Side-chain choices for a minibinder against an electron transfer flavoprotein domain

A tryptophan on one of the target's helices is the landmark of this site, with a glutamate, a serine and a short glycine-containing turn close by. The target is an electron transfer flavoprotein alpha/beta-subunit N-terminal domain-containing protein from Chloroflexota, and the binder is a three-helix miniprotein of 72 residues.

Target sequence: MTIAALILADPESLTKGSPSPALTRLIEAAWSGGAHPILIAGLSVEHNFAPLAQTTEASDQKAAGAEALRLVGGTSALLTLPIAHAGVDPETITALIAAHGREANVVLRAAFNGSAGPIQLTPLSLLEQTDNETATLIECGDEAAVRPSDGRTRLSYEAPPADTNAVDPWERRGGEEG

Starting binder: SEKEKIDAALRRNFKIFARRLLKVLKAGHPGAVESFRDLAKNFLAIAKKENQEIYEEAKEVLEELFEAYDAQ

All structures here are computer models, and each effect on binding is predicted by scoring them, not measured. Each step makes a mutation in the template, meaning the best binder so far, and is compared with it.

Step 1. Problem: What does the charge reversal E57K do in helix 3? Solution: It is predicted to boost binding greatly. The glutamate has no lasting target contact, whereas the lysine lies against target W170, in a loop. Binder I54 also reaches W170, and binder R20 gains a hydrogen bond to the backbone of target S32. A long, positively charged side chain probably suits the electron-rich indole ring better than a carboxylate does. E57K enters the template.

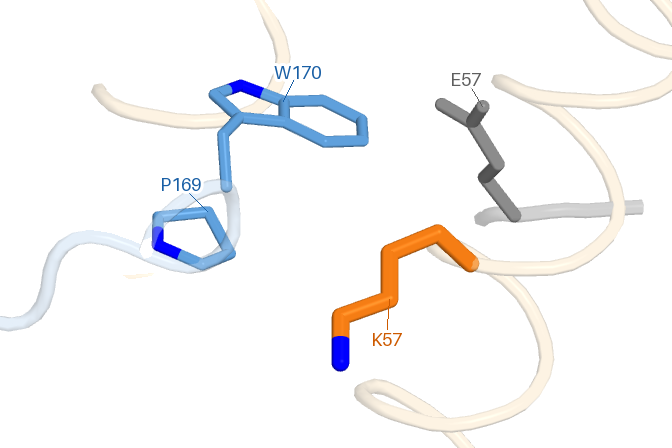
E57K beside target P169 and W170, with the old side chain gray, the new one orange and target residues blue. Each close-up shows one of several predicted models, with close polar atoms joined by dashes; only those that persist from model to model count as bonds in the text.

Step 2. Problem: How does S35I fare in helix 2? Solution: It is far inferior by the score. The serine only grazes target M1, G34 and I97, and with isoleucine the binder cannot be placed reliably. A branched side chain may not fit this gap.

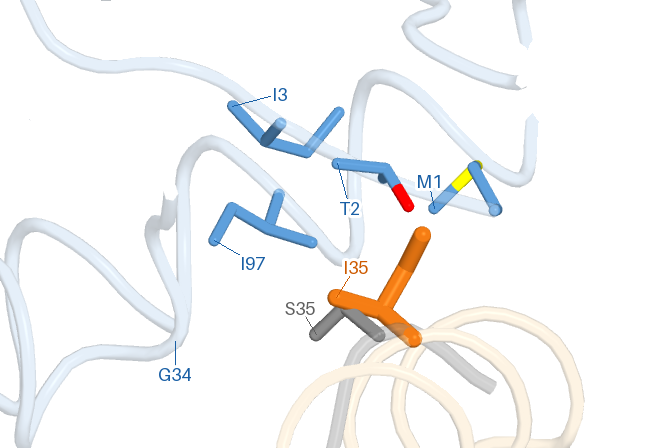
S35I laid onto the template's pose, near target M1, G34 and I97.

Step 3. Problem: What follows from D38Y, a turn further along? Solution: The predicted effect is strongly negative. The aspartate hydrogen-bonds to target T2 and the backbone of M1, while the tyrosine variant has no dependable pose. A compact acceptor seems to suit the start of the target chain better than a bulky ring.

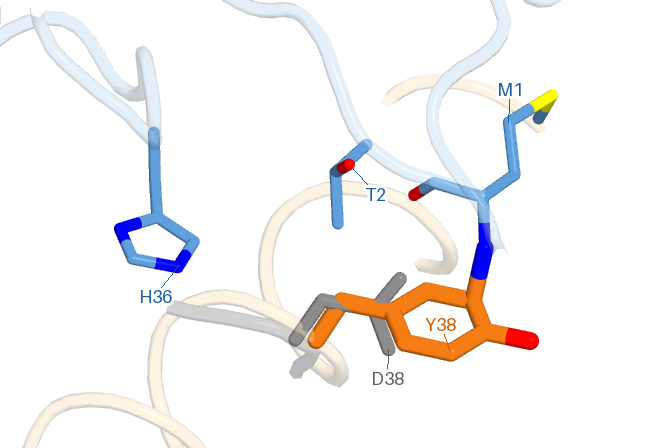
D38Y with target M1, T2 and H36.

Step 4. Problem: What happens with R12L in helix 1? Solution: The variant is predicted to bind much more weakly. Arginine forms a salt bridge with target E28, which leucine cannot do, and the modelled placement becomes uncertain. The lost charge pair is a likely cause.

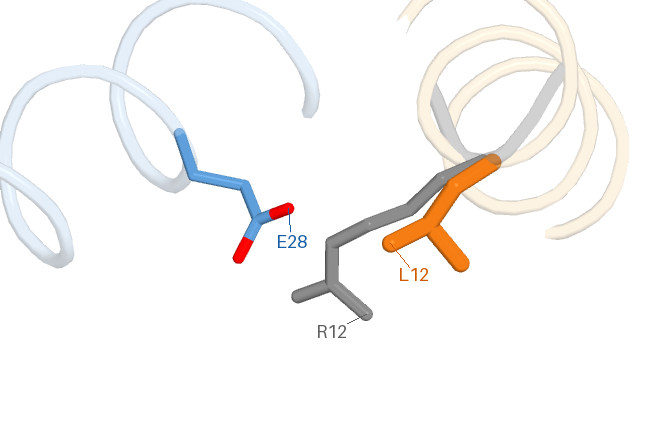
R12L overlaid on the template's pose, beside target E28.

Step 5. Problem: How does the smaller replacement R12A compare with the template? Solution: It is predicted to diminish binding sharply. The bridge to target E28 disappears, and alanine finds no steady partner. Since both neutral replacements fare badly, the missing arginine is a better explanation than leucine's shape.

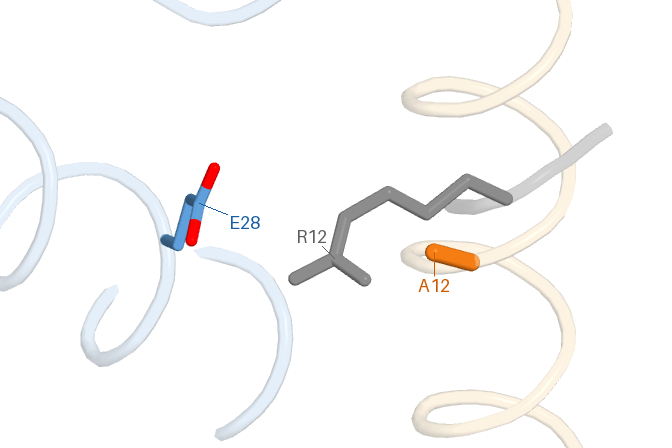
R12A with target E28.

Step 6. Problem: What comes of G31L in helix 2? Solution: By the score, it is far inferior. The glycine lightly brushes target M1, I97 and G101, and the leucine variant yields no trustworthy arrangement. The helix may approach too closely here to leave room for a large side chain.

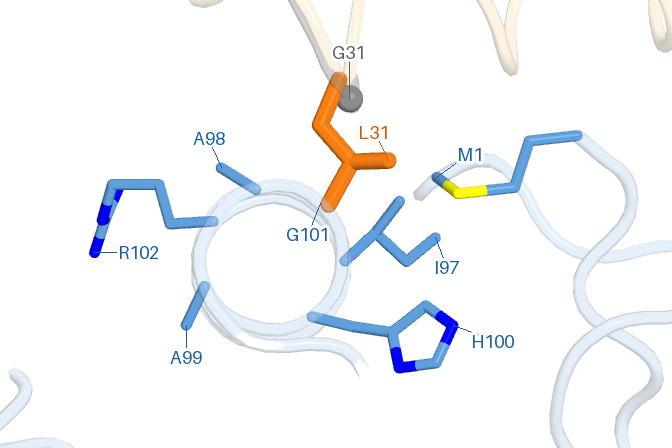
G31L placed on the template's pose, among target M1, I97, A98 and G101.

Step 7. Problem: What is the effect of R20Q in helix 1? Solution: Much weaker binding is predicted. The arginine rests against target S32, P90 and E91, forms a salt bridge with E91, and hydrogen-bonds to T94 and the S32 backbone. Glutamine merely sits against E91 and T94, and binder D38 loses its hydrogen bond to target T2. Glutamine apparently lacks the reach and charge for this network.

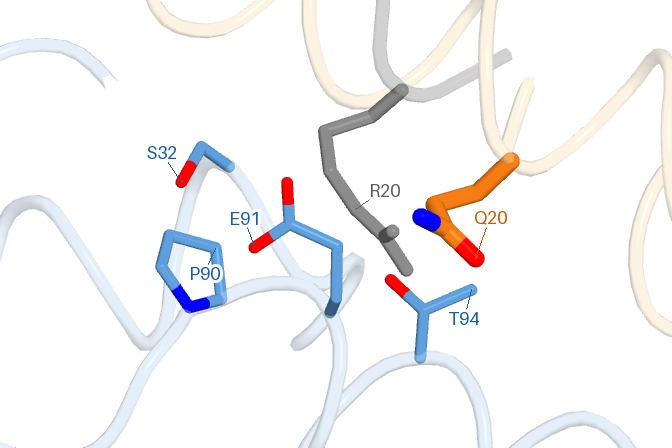
R20Q with target S32, P90, E91 and T94.

Step 8. Problem: Where does E34N, in helix 2, leave the design? Solution: It is about level by the score, so the template stays. Both side chains only skim target M1, which suggests that neither contributes much.

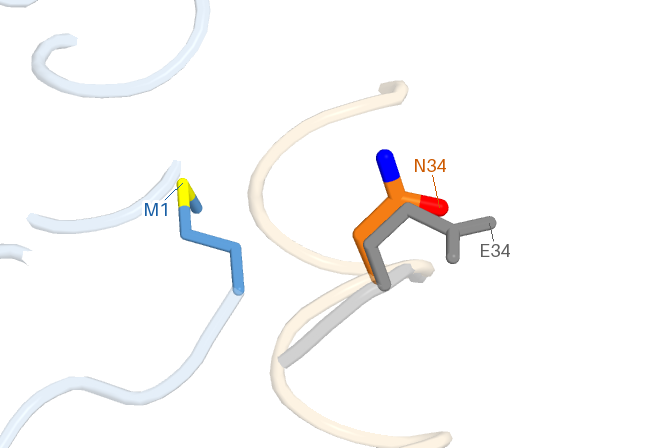
E34N near target M1.

Step 9. Problem: What does F43I do in helix 2? Solution: The predicted effect is roughly neutral, and the mutation is not kept. Phenylalanine leans on target W31, while isoleucine has no stable contact. Helix 1 also trades partners along the target's D168–W170 stretch: binder K15 moves from D168 to W170, binder R19 gains a salt bridge with D168, and binder R11 and F14 lose contacts there. Either the ring adds little or these changes offset its loss.

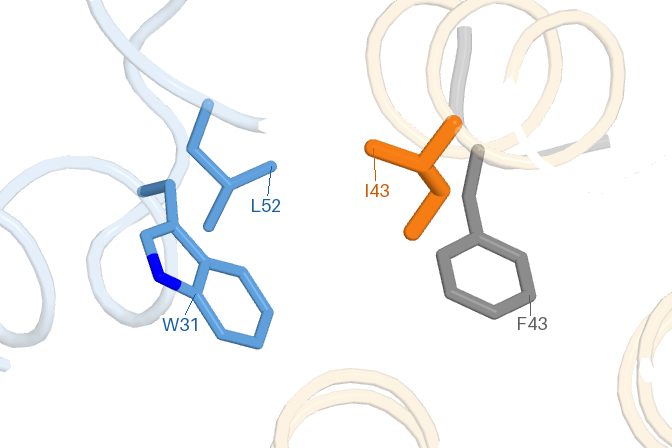
F43I with target W31 and L52.

Step 10. Problem: How does the design respond to R20H? Solution: The mutation is predicted to diminish binding greatly. Histidine keeps the hydrogen bond to the target's S32 backbone and still meets P90 and E91, but loses the E91 salt bridge and the T94 hydrogen bond. Other contacts come and go, with binder D38 again losing its bond to target T2. Glutamine shares these losses, so arginine's long, charged side chain is probably what matters.

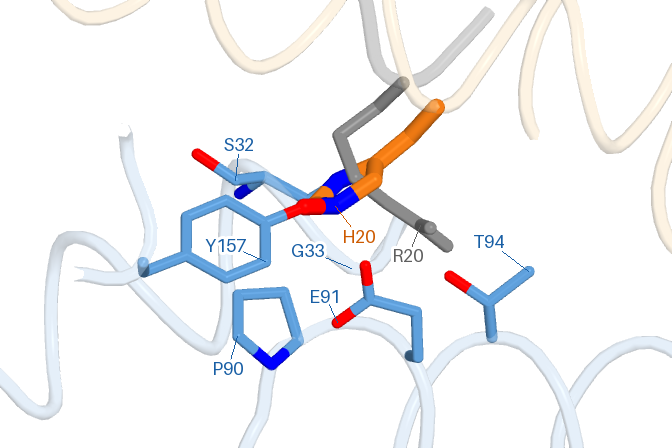
R20H with target S32, P90, E91, T94 and Y157.

Step 11. Problem: What does A9T change in helix 1? Solution: The variant is predicted to bind more tightly. Alanine makes no consistent contact, but threonine reaches target P51, plausibly because its extra bulk meets the proline ring. Elsewhere, binder D38 gains a hydrogen bond to the target's T2 backbone, while binder K23 loses its salt bridge with target E91. A9T joins E57K in the template.

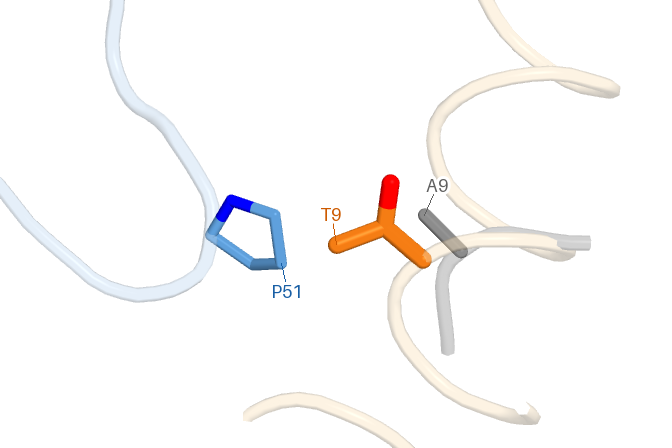
A9T beside target P51.

Step 12. Problem: How does F36I fare in helix 2? Solution: The predicted effect is large and negative. Phenylalanine covers target G33 and G34, whereas isoleucine holds no steady contact. Binder R20 and D38 lose their hydrogen bonds to the target backbone at S32 and T2, and binder L22 leaves target V167. A flat ring may fit the exposed glycine backbone better than a shorter, branched group.

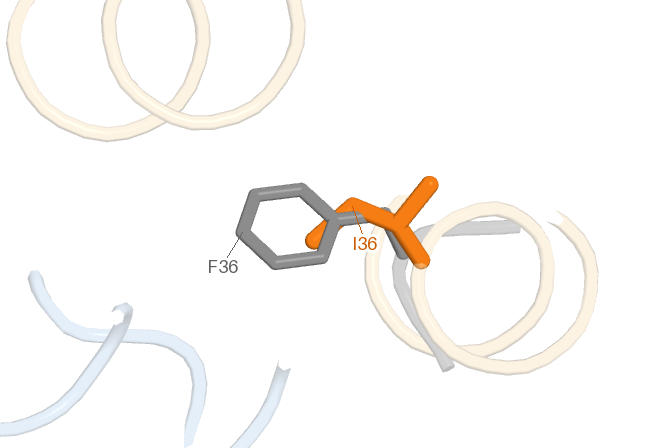
F36I with the old binder laid onto the new pose and no target residue near enough to draw.

Step 13. Problem: What about F36Y, which adds a hydroxyl to the ring? Solution: It is far inferior by the score. Tyrosine leaves the target glycines and only grazes target T94. The same backbone hydrogen bonds vanish, and binder A18 loses target V167. Aromatic character alone seems insufficient, perhaps because the hydroxyl is too bulky or too polar here.

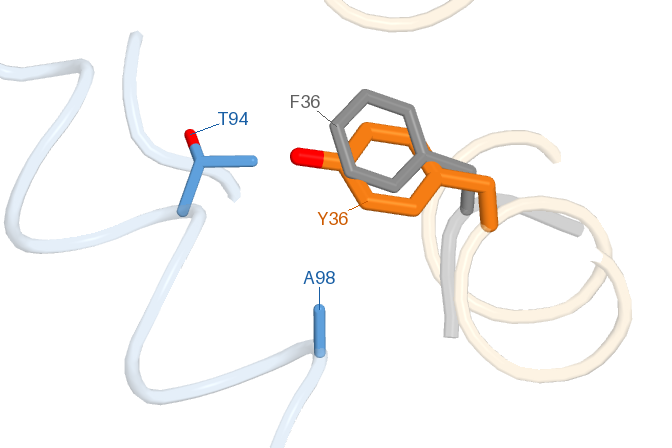
F36Y near target T94 and A98, with the old binder laid onto the new pose.

Step 14. Problem: What results from A32T in helix 2? Solution: The design is predicted to bind far more weakly. Alanine nestles against target A98, while threonine just brushes R102 and the binder shifts. Helix 1 gains some contacts, but binder A18, H29 and F36 part from target V167, A98 and G33, respectively. As at binder positions 31 and 35, space appears limited.

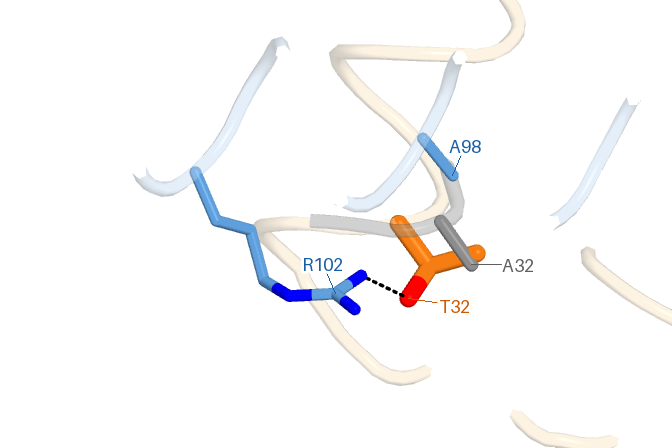
A32T near target A98 and R102, with the old binder overlaid on the new pose.

Step 15. Problem: What happens when F43K puts a charge in place of a ring? Solution: It is predicted to boost binding greatly. Lysine keeps the contact with target W31, adds G34, and hydrogen-bonds to the backbone of W31 and A35. The pose shifts: binder L10 meets target W31 and binder N13 hydrogen-bonds to target E28, while binder T9 and L10 leave target P51 and binder R11 loses a backbone hydrogen bond to target W170. Unlike phenylalanine or isoleucine, lysine can donate hydrogen bonds to backbone carbonyls, which may explain the gain. F43K is carried forward.

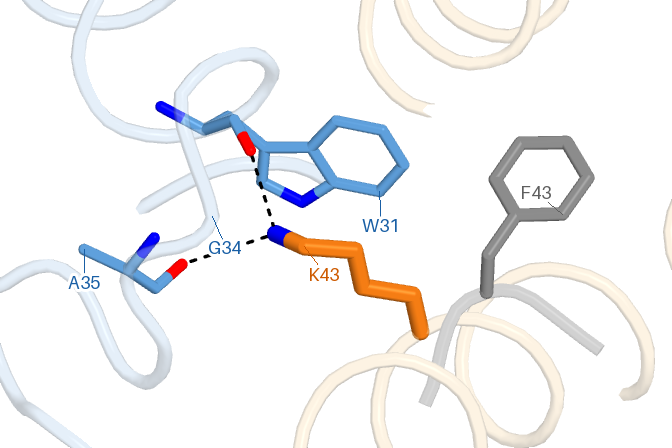
F43K with target W31, G34 and A35.

Step 16. Problem: How does K23R in helix 1 compare? Solution: Predicted binding is essentially unchanged, and lysine stays. In this template K23 again forms a salt bridge with target E91, and arginine does likewise, so either positive group seems to serve. Binder I46 gains contact with target W31, while binder L39 loses target A35.

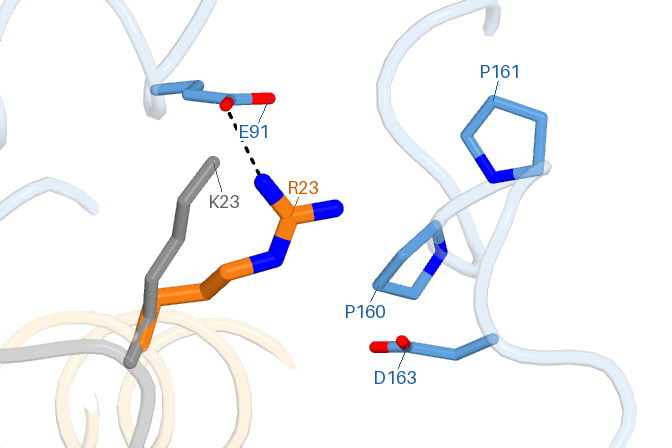
K23R with target E91, P160, P161 and D163.

The best design overall is E57K+A9T+F43K, which is far superior to the start by the score and has a confidently modelled interface.

Final binder: SEKEKIDATLRRNFKIFARRLLKVLKAGHPGAVESFRDLAKNKLAIAKKENQEIYEKAKEVLEELFEAYDAQ

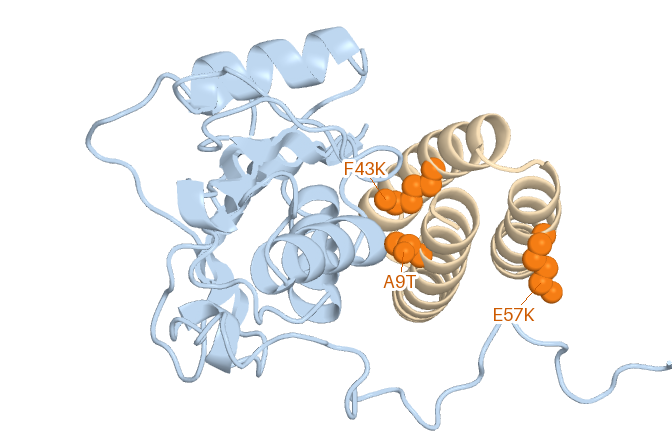
The final complex, with the target pale blue, the binder pale orange and side chains that differ from the start as orange spheres.

What does this target want from a binder? The predictions favor lysine at binder position 57, against target W170, and at 43, where it bonds to the backbone of target W31 and A35. They favor arginines at 12 and 20, facing target E28 and E91, aspartate at 38 by target M1, and phenylalanine at 36, which lies on target T94 and I97 in the final pose. Threonine at 9 helps when introduced, although its contact with target P51 does not persist.

Binder positions 23 and 34 each tolerate the one alternative tried. The predictions argue against removing the charges at 12, 20 or 38, replacing F36 with isoleucine or tyrosine, and enlarging the small residues at 31, 32 and 35, where helix 2 runs close to the target.